Designing a nanobody against DivK

The target is the polar-differentiation response regulator DivK from Bacteroidota, or possibly one domain of it. The binding site combines helices with neighbouring loops and presents hydrophobic, polar and charged side chains.

Target sequence: MEYNWSEKNILIAEDVDVNYRFLEKILQDTGANILRVMDGKEAVDFCKKHDEVDLVLMDIQMPGMDGFEASKAIKSIRHDLPIIAQTAHAIEGGREKGLESGCDEYIVKPININKMYATIDKYFSPVA

Starting nanobody, 122 residues: QVQLAESGGGLVQAGGSLRLSCAASGRTFRIVGQGWFRQAPGKERDFVAGIIVDDGDTYYADSVKGRFTITRDNYKNTLYLQMDSLKPEDTAVYYCKGMVFDPKRKIISDVWGQGTLVTVSS

Modelled complex:
């Protein structure tokens, strides 16, 4: 794998352990430090306390979860913190909902691993 | 390409037991993880139990810990859920989910079964 994110901290908001473990395994070869919370409220609280978070992967499909509201709350505290949403389907009115949610990118399942890496790397590498 | 088929649902008295099966069929993709989810009428689909195929690690929702046991027969490509000490609150349609890896395309997809109804009477 060509990515080296050993100085980066990625926060994953994911309540299902099996899903989290696969995301962790997918990112393992990059050297990134992986941090986990289990819902949107925990994600907001974590970002309030921890300025070392470099990027958030937010699972929008968590039950009882207001991931879009959590993303807006995080952006109100950390305007420049990248938030990548994971969703089961293309977002209807996606441009408009994206602007309101505060998410910077969307990854639509099924997850293409190489595309996920490239999406994250946009925020970890300066544009040339 | 991967198909999942649940069986073993039915009606059972509170305190009883059921064993659900989820048989996987189809071509050549790798199932890398599986789980059980349930959906009660008017509610969202909730996680019940999961298993990582490669290392066998298992995970359970708090509401079923100690009562439900997930296992997998890797040779038969079959997932099981042993449900003991059943409560009326466990009444739901139970769904098998597979996380399927396509190594050629580097894609991870979710595949769902059709569901099997479990009814727990008081």

Residues are numbered sequentially along each chain, not by an antibody scheme. All the structures and binding changes described here are computed predictions rather than experimental observations. Each trial makes one change to the best design so far and is compared with that design.

1. What does M99W do in the binder's CDR3? It scores far above the starting design and is carried forward. Methionine rests only against the target's F22, whereas tryptophan covers V18, N19 and F22 and forms a hydrogen bond with N19. The binder's K97 gives up its own bond to N19. The indole probably suits this spot because it offers a broad nonpolar face and a hydrogen-bond donor together.

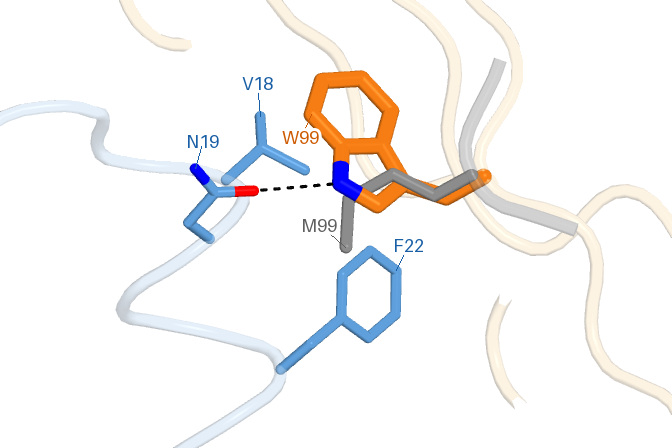
M99W beside the target's V18, N19 and F22, with the old side chain in gray, the new one in orange and target residues in blue. Dashes in these pictures mark polar contacts in a single prediction; the text goes by what most predictions agree on, which may be fewer bonds.

2. How does V32F fare in CDR1? The modelled interaction gets stronger, and F32 joins W99 in the best design so far. Valine reaches only the target's F22, while phenylalanine also meets V18, R21 and K25. The larger ring likely fills space along the helix, where the long carbon stems of arginine and lysine can serve as nonpolar surface.

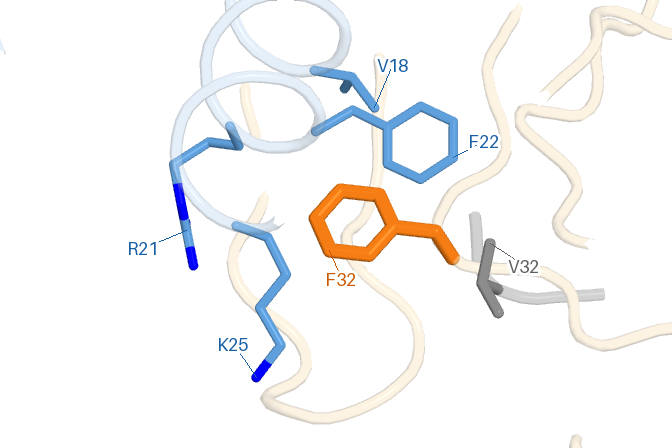
V32F with the target's V18, R21, F22 and K25.

3. What follows from W99N in CDR3? This variant scores below the best design so far and is set aside. Asparagine retains the hydrogen bond to the target's N19 but loses the ring's packing against V16, V18, N19 and F22. The binder's framework residue F47 also parts from the target's V16. The hydrogen bond alone apparently cannot replace a large side chain here.

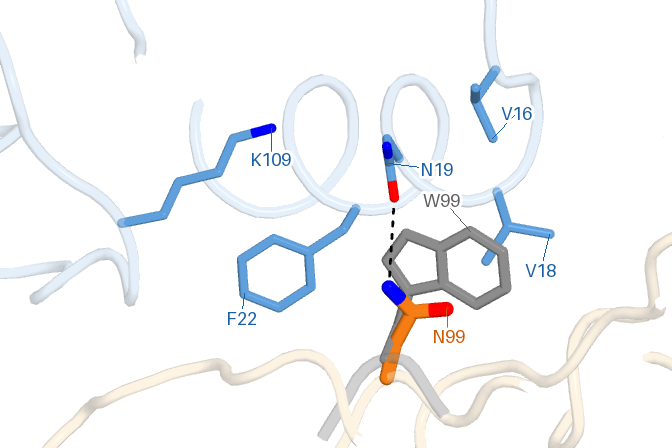
W99N near the target's V16, V18, N19 and F22.

4. What happens with F32Y, which adds a hydroxyl to the CDR1 ring? The score is about level, so F32 stays. Tyrosine touches the same target residues, V18, R21, F22 and K25, and adds a hydrogen bond to the backbone of R21. The shared ring seems to be what counts, and the new bond may only repay the cost of taking the hydroxyl out of water.

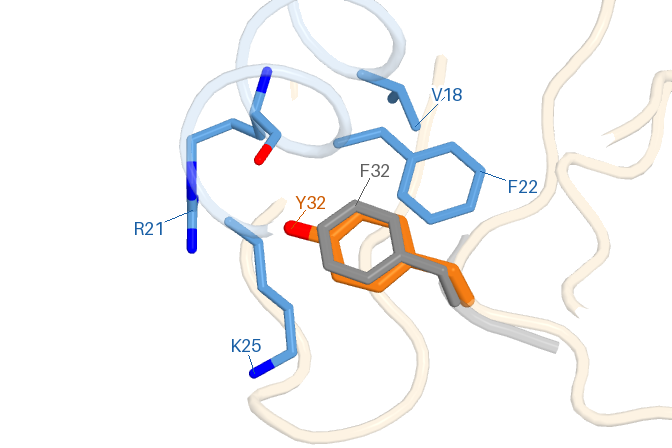
F32Y alongside the target's V18, R21, F22 and K25.

5. And R105W, in CDR3? The modelled interaction is essentially unchanged, and the change is not kept. Both arginine and tryptophan form a hydrogen bond to the target's N112 through their own backbone. Neither side chain makes a contact, which probably explains why such different residues are interchangeable.

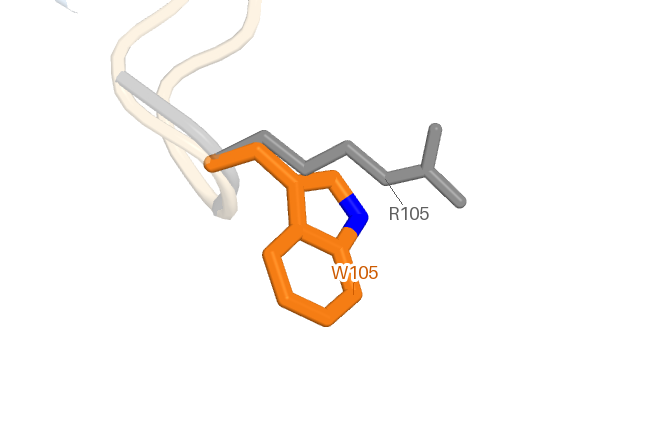
R105W, with no target residue near enough to be drawn.

6. What comes of I52D in CDR2? The modelled interaction gets much weaker, so I52 remains. Isoleucine lies against the target's V18 and R21, and aspartate trades those contacts for a salt bridge with K25. The loss spreads within the binder: F32 leaves the target's R21 and K25, and W99 leaves F22. A charge at this position appears to disrupt a nonpolar cluster that is worth more than the new ion pair.

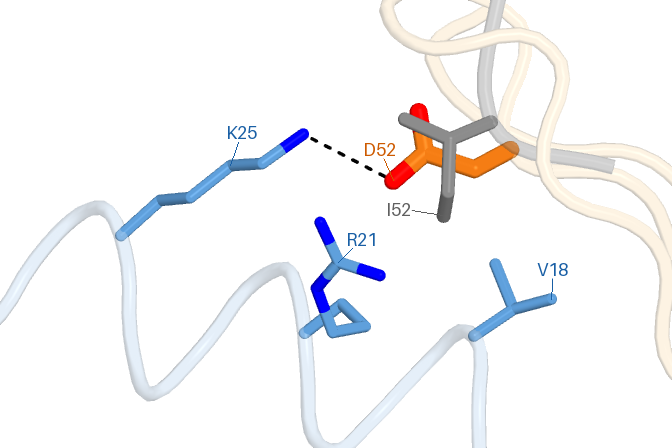
I52D with the target's V18, R21 and K25.

7. How does F32W compare in CDR1? It scores below the best design so far and is dropped. Of phenylalanine's partners on the target, V18, R21, F22 and K25, tryptophan keeps only F22. A new salt bridge from the binder's D54 to the target's K25 does not make up the difference. The double ring is probably too bulky to settle where a single ring fits.

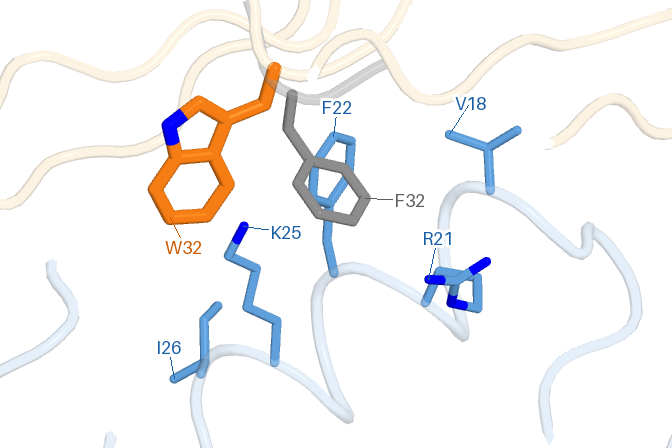
F32W near the target's V18, R21, F22, K25 and I26.

8. What is the effect of I51M in CDR2? The two designs score about alike, and I51 is retained. Either side chain only grazes the target's V18, so this position seems to lie at the margin of the interface. The binder's K97 regains its hydrogen bond to the target's N19, with no evident benefit.

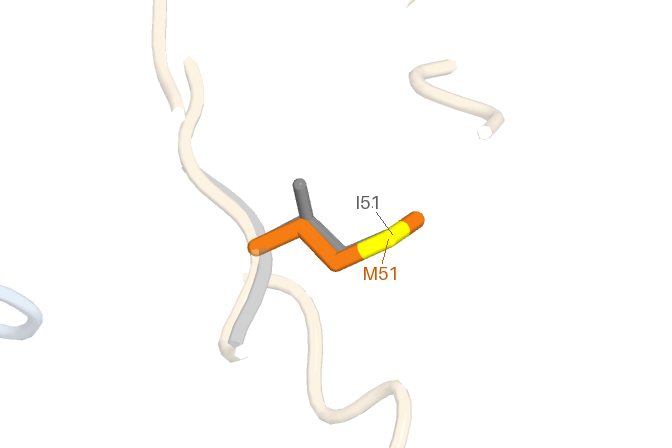
I51M, shown without target residues because none lies close enough.

9. What about D57E, which lengthens an acidic side chain in CDR2? The modelled interaction holds steady, and the design keeps D57. Glutamate forms the same salt bridge with the target's R21 as aspartate does. Arginine is long and flexible, and can presumably meet either acid.

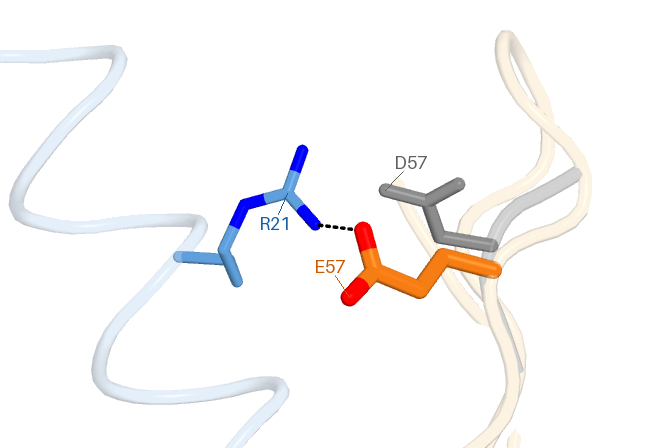
D57E next to the target's R21.

10. Where does F32E leave the design? With this CDR1 change it scores far below the best design so far, so F32 stays. Glutamate makes a salt bridge with the target's K25 but gives up the ring's packing against V18, R21, F22 and K25. The binder's D54 also pairs with K25, yet the loss is still large. As at binder position 52, nonpolar coverage seems to matter more than matching the helix's positive charge.

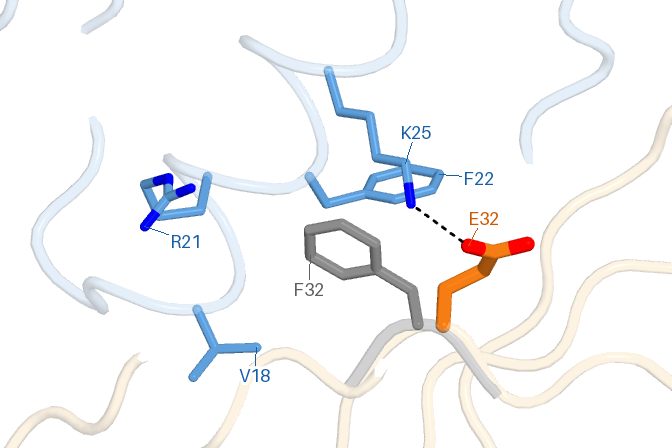
F32E with the target's V18, R21, F22 and K25.

11. What does S109K bring to CDR3? The modelled interaction gets weaker, and the change is discarded. Serine sits against the target's P110, which the new lysine hardly reaches. The binder's W99 also loses the target's F22, and its I108 loses the target's I26. The added positive charge may unsettle the loop, since the target has a lysine of its own, K109, next to P110.

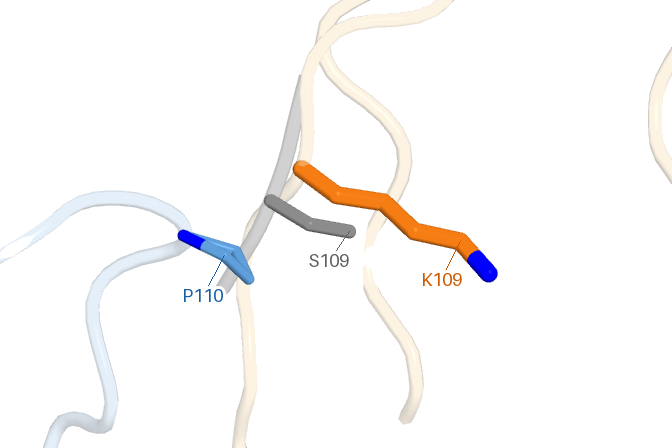
S109K beside the target's P110.

12. How does W99I turn out in CDR3? The design falls far below the best so far, and W99 is retained. Isoleucine still touches the target's V18, N19 and F22, but loses V16 and cannot form a side-chain hydrogen bond with N19. The binder's I108 and S109 shed contacts too. Isoleucine costs more than asparagine did, and methionine also lacked the bond, which suggests that this position benefits from a donor as well as bulk.

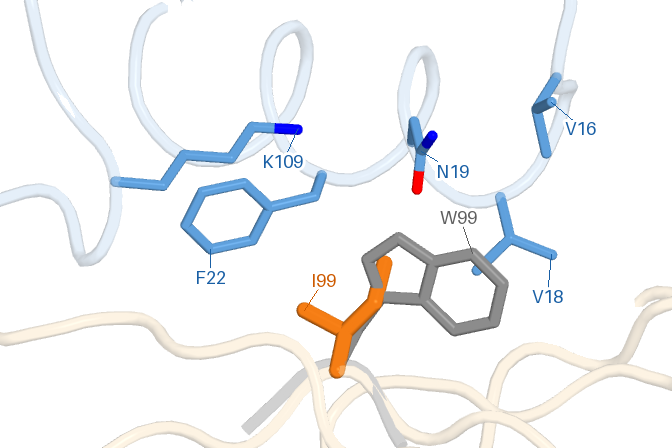
W99I among the target's V16, V18, N19 and F22.

13. What happens when D57K reverses a charge in CDR2? The score stays about where it was, and the change is not adopted. The salt bridge with the target's R21 disappears, leaving lysine in only marginal contact. That bridge evidently adds little, perhaps because it is exposed to water and the lysine is free to turn away.

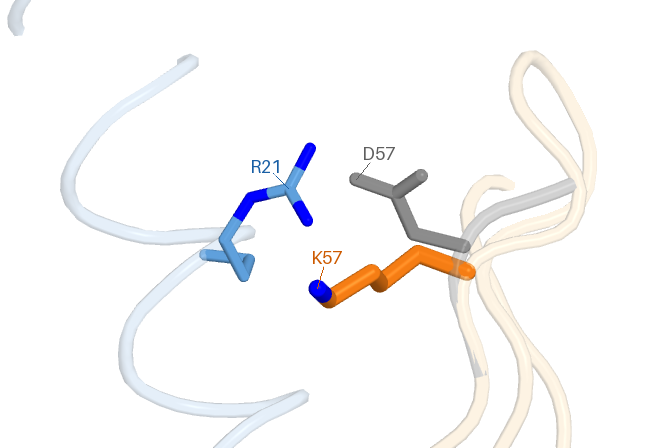
D57K near the target's R21.

14. And D55S, in the same loop? There is no appreciable shift in the modelled interaction, so D55 remains. Aspartate forms a salt bridge with the target's R21, while serine scarcely brushes it. This bridge also looks dispensable, at least while the binder's D57 is still available to pair with the arginine.

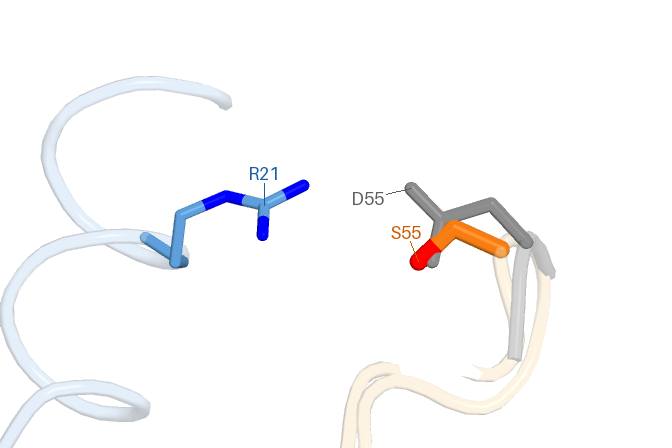
D55S next to the target's R21.

15. What results from I108A in CDR3? It scores above the best design so far and is carried forward with F32 and W99. Alanine loses isoleucine's packing against the target's I111, but still touches F22, I26 and I113 and keeps the backbone-to-backbone hydrogen bond with I111. Elsewhere, the binder's Y59 gains contact with the target's V18 and its K97 bonds to the target's N19, although its R30 comes near the similarly charged target residue K25. The smaller side chain may let the binder seat more comfortably, but the contacts alone do not settle the cause.

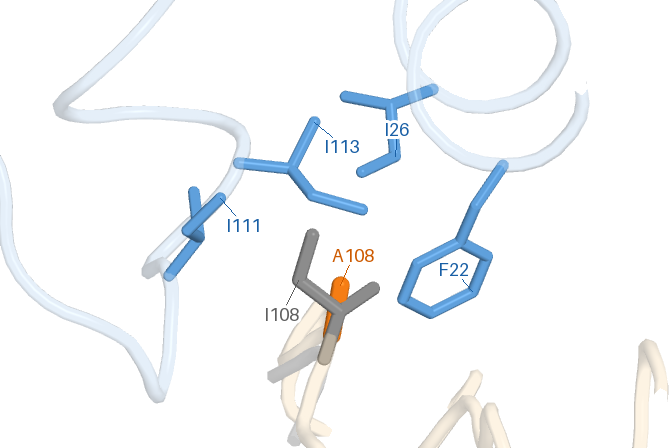
I108A with the target's F22, I26, I111 and I113.

16. How does S109Q fare at the next CDR3 position? It scores on a par with the best design so far, now carrying A108, and S109 stays. Glutamine preserves serine's contact with the target's P110. Because a longer neutral residue is tolerated, lysine's penalty may have come from charge more than size, though lysine was tried before the I108A change.

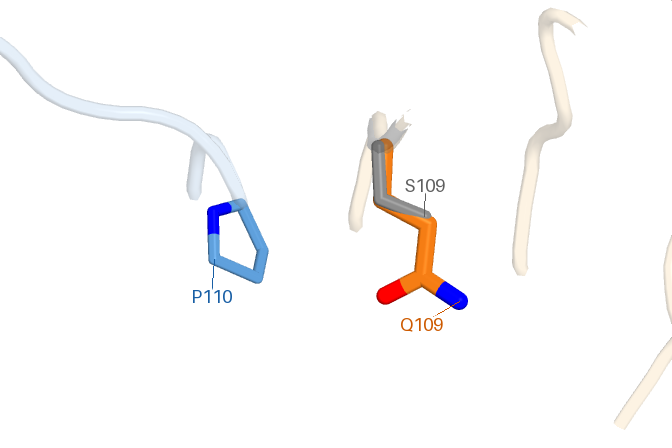
S109Q beside the target's P110.

17. What does D57Y do in CDR2? The modelled interaction is much the same, and D57 is left in place. Tyrosine loses the salt bridge with the target's R21 and makes little contact with it, while the binder's Y59 comes to rest against that arginine. Acidic, basic and aromatic residues all score alike here, so binder position 57 appears to contribute little.

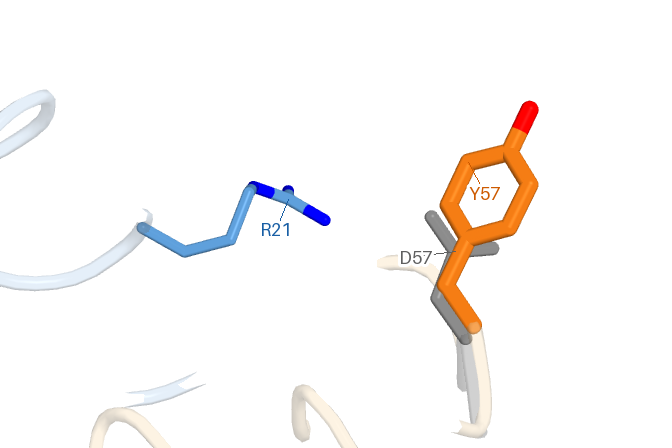
D57Y near the target's R21.

The best design overall carries V32F, W99 from the M99W change, and I108A. It scores far above the starting nanobody, and its interface is predicted with confidence.

Final sequence: QVQLAESGGGLVQAGGSLRLSCAASGRTFRIFGQGWFRQAPGKERDFVAGIIVDDGDTYYADSVKGRFTITRDNYKNTLYLQMDSLKPEDTAVYYCKGWVFDPKRKIASDVWGQGTLVTVSS

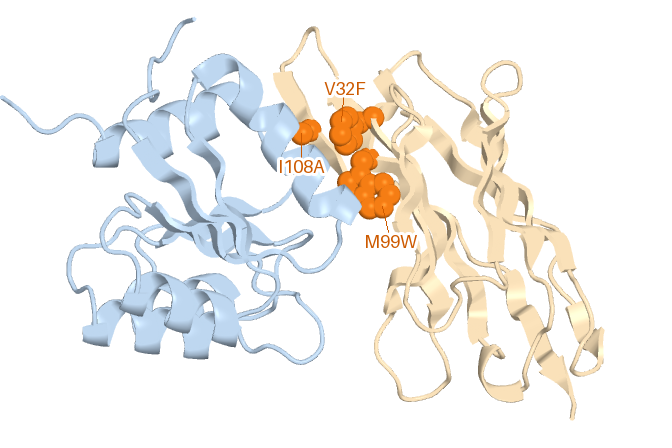
The whole final complex, with the target in pale blue, the binder in pale orange and the side chains that differ from the start as orange spheres.

What does this target want from a binder? The predictions favor close, largely nonpolar coverage of the target helix bearing V18, N19, R21, F22 and K25. At binder position 99 they favor tryptophan, which combines a broad ring with a hydrogen bond to the target's N19. Position 32 does best with a single aromatic ring, phenylalanine or tyrosine, and position 52 prefers hydrophobic isoleucine to aspartate. At position 108, alanine is favored over isoleucine against the target's F22, I26 and I113. Backbone hydrogen bonds from the binder's K106 and A108 to the target's I113 and I111 also hold CDR3 in the model, though no trial isolates their worth.

The predictions argue against acids at binder positions 32 and 52, even when they form salt bridges, and against tryptophan at 32, the smaller residues tried at 99, and lysine at 109. Binder positions 51, 55, 57 and 105 tolerate the single changes tried. Across this site, predicted binding depends more on well-fitted side chains than on added charge pairs.